Designing an antibody Fv against a cupin domain

How does an antibody grip a surface where opposite charges lie side by side? This site, on a cupin domain from Actinomycetota, mixes arginines, glutamates and a tyrosine on its strands, while glycine-rich loops leave backbone exposed. A charge that suits one neighbor may repel the next.

Target sequence: MKSKASNATDTGASADLPSLAARSEGRGAVWTLPESEDLNANLLRFPAGEGVGEHTNREVDVVLVGVSGSGYVRVAGEEFSLGAGSLVYVPKDTPREVRAGTEDFACLSVHRRRAGIRIGRSGEPGDGL

Starting Fv: VH: QVQLQESGPGLVKPSETLSLTCTVSGFSVSEALNHWVRQAPGKGLEWLGVIYGKEKTSYNTPFTSRLTISVDTSKNQFSLKLSSVTAADTAVYYCARQTPFSIDHWGQGTLVTVSS VL: EIVLTQSPDFQSVTPKEKVTITCRASQSVGTDLHWYQQKPDQSPKLLIKHAKTLMSGIPSRFSGSGSGTDFTLTINSLEAEDAATYYCQQYSGIILTFGQGTKLEIK

Structure prediction before any mutation:
Amino acid sequence: MKSKASNATDTGASADLPSLAARSEGRGAVWTLPESEDLNANLLRFPAGEGVGEHTNREVDVVLVGVSGSGYVRVAGEEFSLGAGSLVYVPKDTPREVRAGTEDFACLSVHRRRAGIRIGRSGEPGDGL
Amino acid sequence: QVQLQESGPGLVKPSETLSLTCTVSGFSVSEALNHWVRQAPGKGLEWLGVIYGKEKTSYNTPFTSRLTISVDTSKNQFSLKLSSVTAADTAVYYCARQTPFSIDHWGQGTLVTVSS
Amino acid sequence: EIVLTQSPDFQSVTPKEKVTITCRASQSVGTDLHWYQQKPDQSPKLLIKHAKTLMSGIPSRFSGSGSGTDFTLTINSLEAEDAATYYCQQYSGIILTFGQGTKLEIK
């Protein structure tokens, strides 16, 4: 019996991430996992050549998984390719920058739920990074 | 070895179209972001625009109505057309390649003079 | 649009002296700030990427520092071949911008 506040999907959820990315025209978070107690997951989209400049996250580790197109992540000065099916782990407190290559790029961002602070949140690409 | 080389007419009349080509080697033109940058005599560098591999472009705001950048993958070239030129468009024109995080290679530059 | 302002515009310098050039961004760019050297009648050459990473083949007398809005290019013990114009550049989203340049001449 679930006695805590829960999201609308007590039995789980699924999403076809490549299809969602292909149908989206925007940038930033184009899909978000329905509310989960423990996890945030966002499908992020970057038009070709665009990205999120160097920044840090002091609260959470992040896993980035490529979904479509070509993308790159720079973590503490080291550069990684992030194509479909590739994964990059970004520890908290570590500078990172994300950028699409010559094609529109989509990736899934997964991290633990933050401690309740949402200052400046707008669904921008940097929210999941 | 990565190389870029600009080519085209050095003299263009006012109101005509300036047309330049950059021939690249050591990489496929469609696998990089490729830029045009210019420098008027005695002045600083001015970014004109970029082509993202094959077709998608972004142009610096003052040039959006006059500038076209295109790619010919079979020749490994990308090109600049700037319409309705005036004396203010006299400059050295550079092509340049961007890796994902930095512009690391530049062409030699070619001077284009706009004069009647 | 992010504006990059360099200082000074021009400096005449004695060989072997230390030279400092600054670049100030109108908004934070993190460490996404790059330095180019342009010698007379040559194309620009990337010296330093990401504020402080020296490119291969660039002499160790060159160094960069800073983050956010304030950046510095330093040349320790200037040599005659360093006479050039130096540009900072940032890459933010789809728009590139360059500083106005700093010209160094040898006394």

Binder residues carry the prefix VH or VL and are numbered sequentially along each chain; unprefixed residues belong to the target. All structures and shifts in binding here come from computation, not experiment. Each trial mutates the template, meaning the best design so far.

1. VL T53, in CDR-L2, has no steady contact with the target. Does VL T53I matter? Result: Predicted affinity is lower. No reliable pose emerges, and the contacts do not explain the loss.

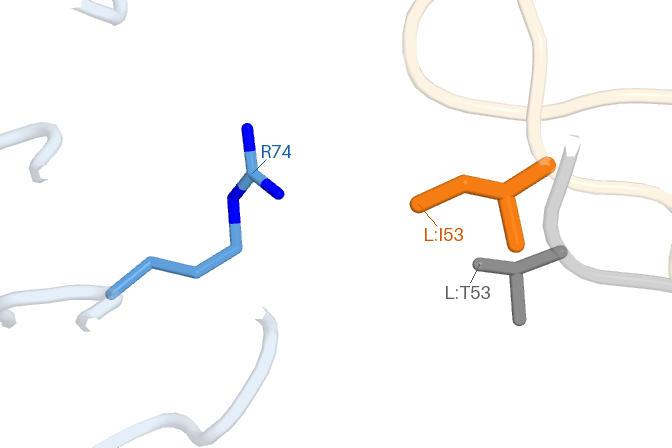
VL T53I is shown near R74, with the old side chain gray, the new one orange and the target blue. Here and below, any dashes link polar atoms that lie close in one sampled model; only those that persist from model to model count as bonds in the text.

2. VH L33 rests on G101 and T102, while VH P100 lies against Y72 and makes a backbone hydrogen bond to R99. What follows from VH L33F with VH P100R? Result: Computed binding goes down sharply. The Fv cannot be placed with confidence, and either mutation could be responsible.

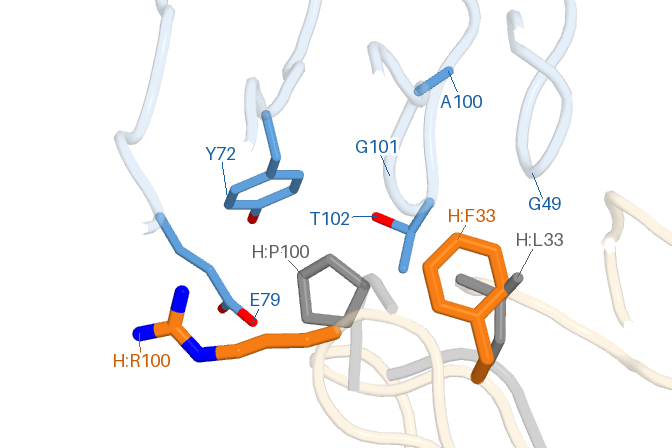
VH L33F and VH P100R are overlaid on the earlier pose, near Y72, E79, G101 and T102.

3. What about VH P100R alone, replacing the proline on Y72? Result: Predicted affinity is lower, with an uncertain pose. Proline restricts the backbone and may hold CDR-H3 in shape. The larger loss in trial 2 suggests that phenylalanine added a cost in that pairing.

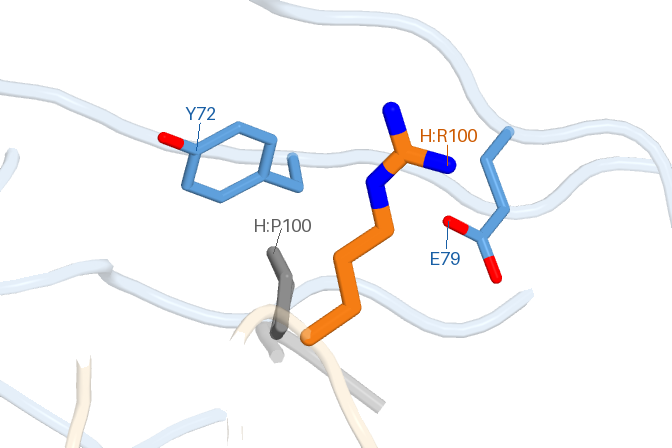
VH P100R is overlaid on the earlier pose beside Y72 and E79.

4. VH Q98 grazes R99, and VL D32 forms a salt bridge with R99 while sitting near the like charge of E97. How do VH Q98R and VL D32K fare? Result: Computed binding drops steeply, leaving no dependable pose. Two new positive charges near R99 may cost more than any attraction to E97 repays.

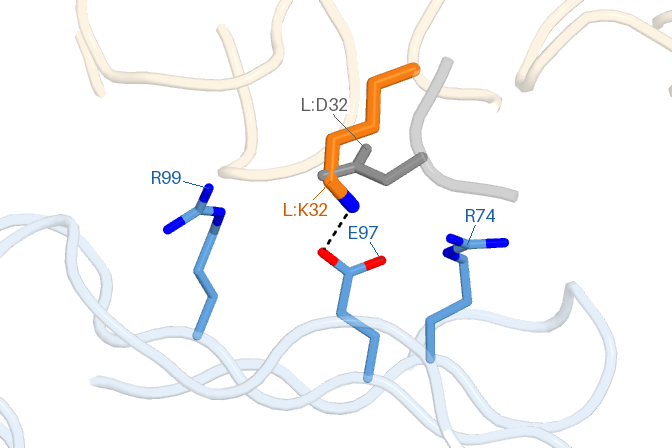
VL D32K is shown with R74, E97 and R99.

5. VH E31 only brushes T102, as framework residue VL K49 does E79. What do VH E31D and VL K49L change? Result: Predicted affinity is much lower, and the pose is unresolved. Lysine may offer a useful charge near E79, but such faint contacts explain little.

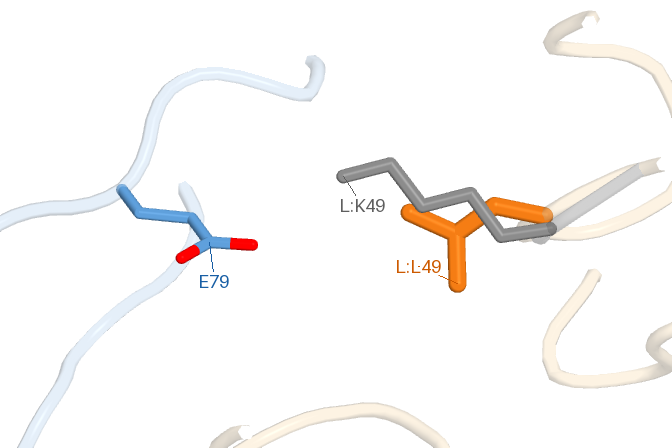
VL K49L is overlaid on the earlier pose near E79.

6. VH L33 covers G101 and T102, and VH G53 just reaches T102. What happens with VH L33V and VH G53A? Result: Computed binding goes far down, with no clear placement. Valine may fall short of the target loop, or alanine may crowd a turn suited to glycine.

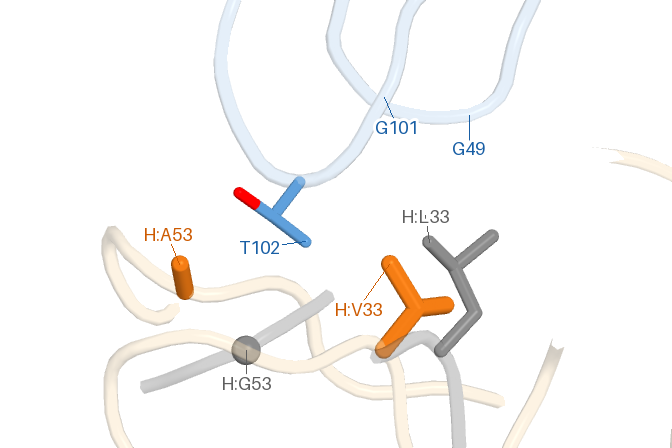
VH L33V and VH G53A are shown with G49, G101 and T102.

7. VL Y91, in CDR-L3, leans on R99. What does VL Y91L do? Result: Predicted affinity is higher, and this becomes the template. Leucine scarcely meets R99; elsewhere, VL I94 gains contact with G49 as VH Y52 loses it. The smaller side chain may let the loop settle differently, though the contacts give no clear cause.

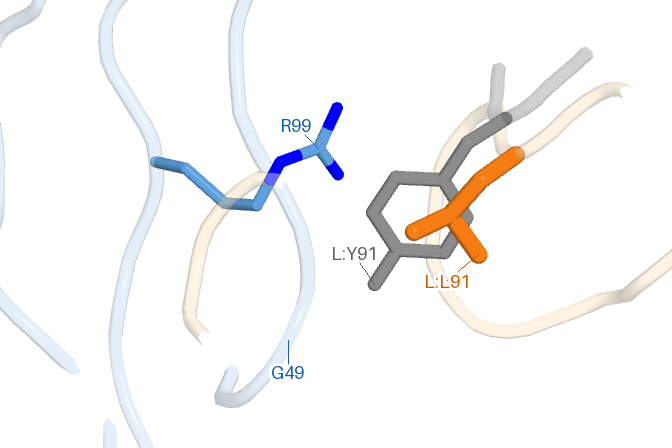
VL Y91L is shown with G49 and R99.

8. VH P100 still meets Y72 and R99, and VL I94 now sits against G49. How does the template respond to VH P100M with VL I94V? Result: Computed binding falls a long way, and no pose is convincing. A looser CDR-H3 or a shorter reach toward G49 could be the cause.

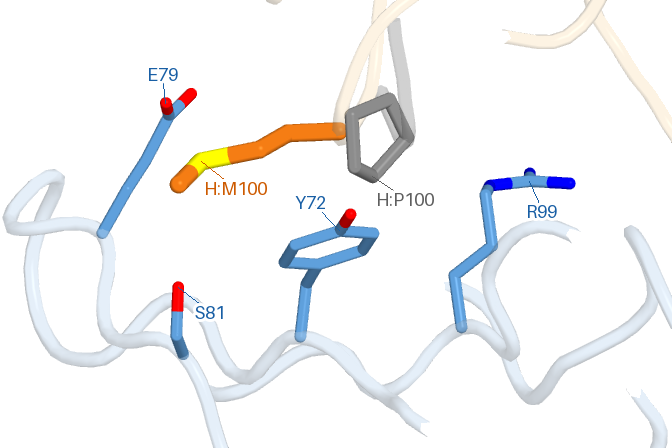
VH P100M is shown with Y72, E79, S81 and R99.

9. VH S30 lightly touches T102, and VH Y52 rests on A48. What comes of VH S30L and VH Y52M? Result: Computed binding goes up, and both mutations join the template. VH L30 makes a backbone hydrogen bond to T102, VH M52 keeps the A48 contact, and VH L33 regains a contact with G101 that had lapsed. CDR-H1 may sit more snugly, but neither mutation can take sole credit.

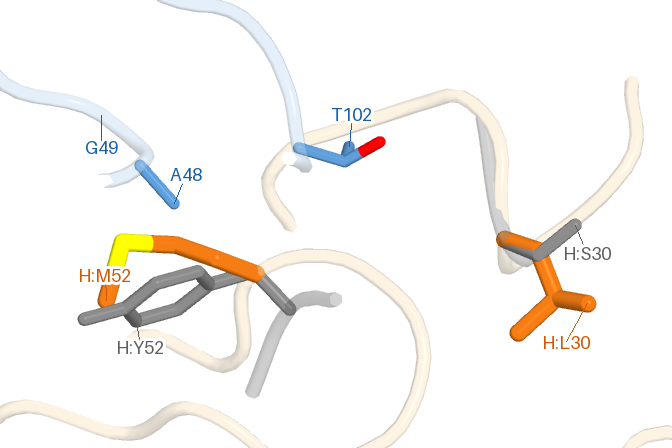
VH S30L and VH Y52M are shown with A48, G49 and T102.

10. VH P100 retains its Y72 contact and backbone bond to R99. How does VH P100R behave in this template? Result: Predicted affinity is far lower, without a trustworthy pose. This again fits a role for proline in shaping the loop.

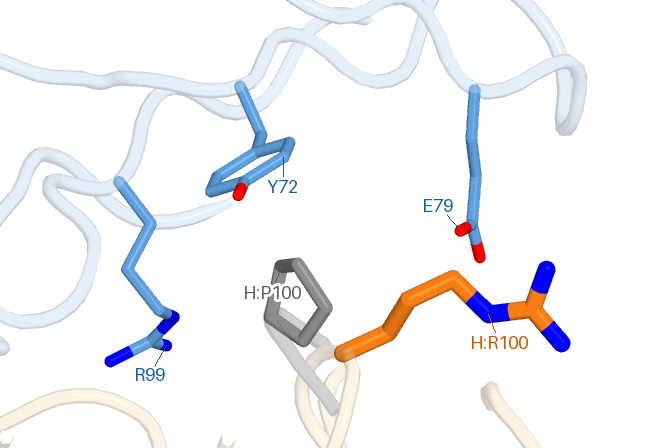
VH P100R is overlaid on the earlier pose near Y72, E79 and R99.

11. VH A32 skims T102, beside VH L33 on G101 and T102. Where do VH A32R and VH L33V lead? Result: Computed binding goes down heavily, and the placement is unclear. Valine is again a suspect, although the bulky arginine could also disturb CDR-H1.

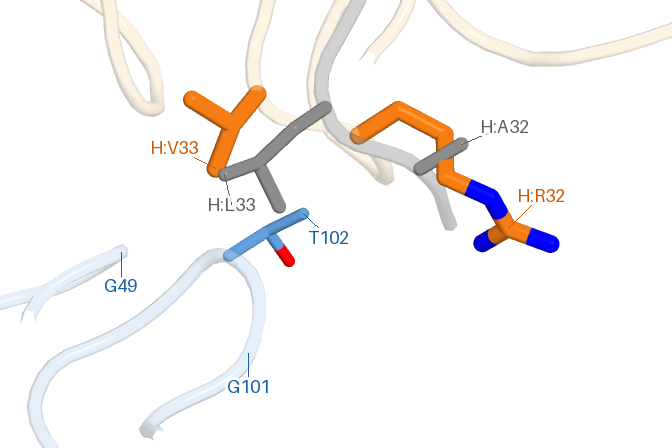
VH A32R and VH L33V are shown with G49, G101 and T102.

12. VH L33 lies on G101 and T102, while VL D32 remains near E97, now without its salt bridge to R99. What should we expect from VH L33F with VL D32S? Result: Predicted affinity is higher, and the pair enters the template. VH F33 adds contact with G49, and VL S32 hydrogen-bonds to E97. VH K56 trades a salt bridge with D104 for one with E50, and also touches A48 and bonds to its backbone, while VH M52 leaves A48. Relief of charge repulsion, broader packing and the shifted lysine may all contribute.

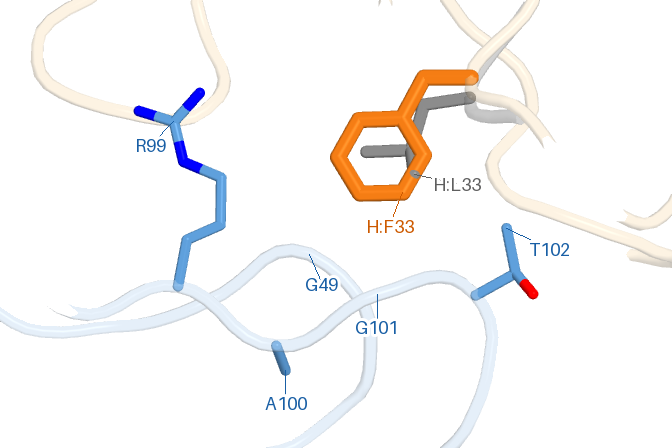
VH L33F is shown with G49, R99, A100, G101 and T102.

13. VH K56 now engages A48 and E50, and VL S92 has a backbone hydrogen bond to R99. What is the effect of VH K56W and VL S92Y? Result: Predicted affinity is much lower, with no settled pose. Tryptophan cannot form the salt bridge, and either ring may crowd the interface.

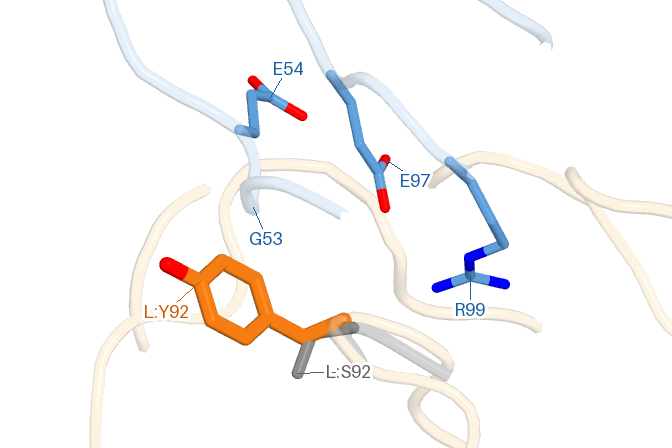
VL S92Y is overlaid on the earlier pose near G53, E54, E97 and R99.

14. VH F33 covers G49, G101 and T102, while VH F101 spans Y72, V73, R74, E79, E97 and R99. How do VH F33L and VH F101M compare? Result: Computed binding goes down greatly. VH L33 misses G49, and VH M101 loses E79 but adds V98. VH K56 gives up its hydrogen bond and salt bridge as VH M52 returns to A48. Flat rings may fill these surfaces better than flexible chains, though the two effects cannot be separated.

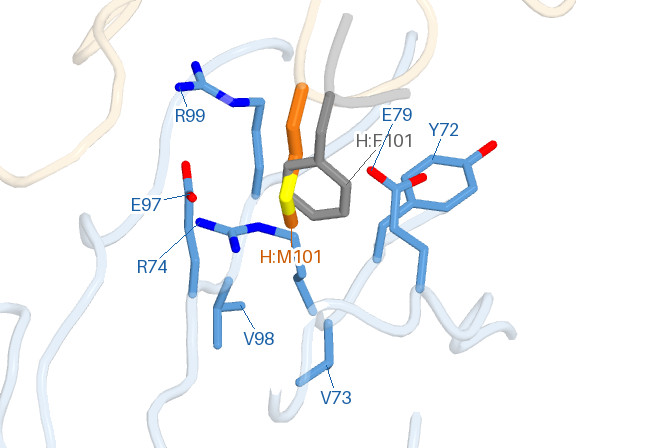
VH F101M is shown with Y72, V73, R74, E79, E97, V98 and R99.

15. VH P100 now simply rests against Y72. What does VH P100R bring in this setting? Result: Predicted affinity is lower. Arginine keeps the Y72 contact and adds a salt bridge to E79 and a hydrogen bond to S81. These bonds may not repay the cost of shedding water and losing proline's rigidity.

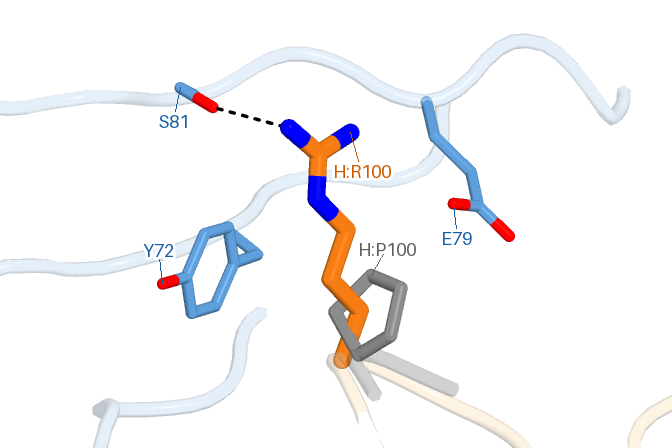
VH P100R is shown with Y72, E79 and S81.

16. VH K56 touches A48, bonds to its backbone and pairs with E50. What happens with VH K56L alone? Result: Computed binding falls sharply, and the pose is in doubt. Leucine offers hydrocarbon without an amino group, so this loss, like that in trial 13, suggests that lysine's charged tip matters.

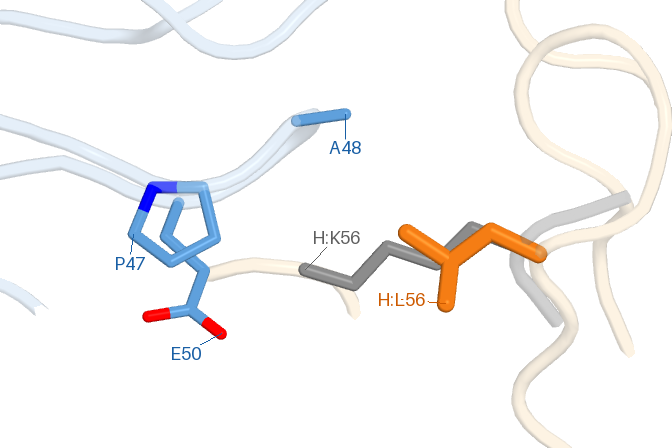
VH K56L is overlaid on the earlier pose near P47, A48 and E50.

The best design is the template from trial 12, carrying VH S30L, VH L33F, VH Y52M, VL D32S and VL Y91L. Its predicted affinity is far higher than that of the starting Fv, and its interface is modelled with moderate confidence.

Final Fv: VH: QVQLQESGPGLVKPSETLSLTCTVSGFSVLEAFNHWVRQAPGKGLEWLGVIMGKEKTSYNTPFTSRLTISVDTSKNQFSLKLSSVTAADTAVYYCARQTPFSIDHWGQGTLVTVSS VL: EIVLTQSPDFQSVTPKEKVTITCRASQSVGTSLHWYQQKPDQSPKLLIKHAKTLMSGIPSRFSGSGSGTDFTLTINSLEAEDAATYYCQQLSGIILTFGQGTKLEIK

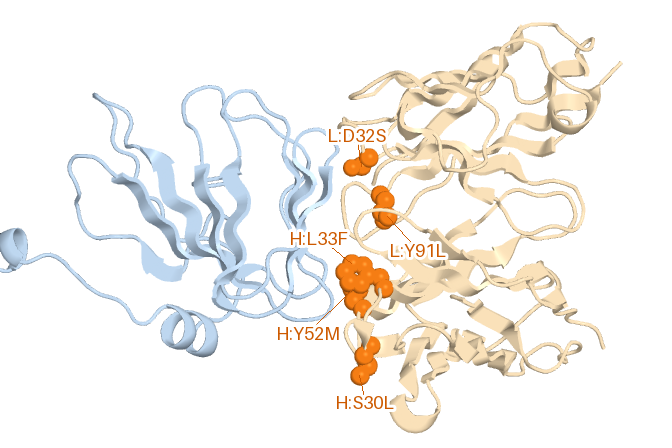
The final complex shows the target in pale blue and the binder in pale orange, with side chains that differ from the start as orange spheres.

What, then, does this target want? On the strands, the predictions favor an aromatic ring at VH 101, lying among Y72, R74 and R99, with proline beside it at VH 100. On the loops, they favor lysine at VH 56 for A48 and E50, and a large hydrophobic residue at VH 33 against G49, G101 and T102. Leucine at VH 30 and methionine at VH 52 are favored as a pair. A small, neutral hydrogen-bonding residue suits VL 32 beside E97, and leucine is preferred to tyrosine at VL 91, where VL 91 to 93 hold R99 through backbone bonds. The preferences at VH 33, VH 101 and VL 32 rest on paired mutations and are less certain.

The predictions argue against replacing VH P100 with arginine, removing the charge of VH K56, or putting isoleucine at VL 53. More tentatively, they disfavor shrinking VH 33 to valine and crowding R99 with positive charge or bulk.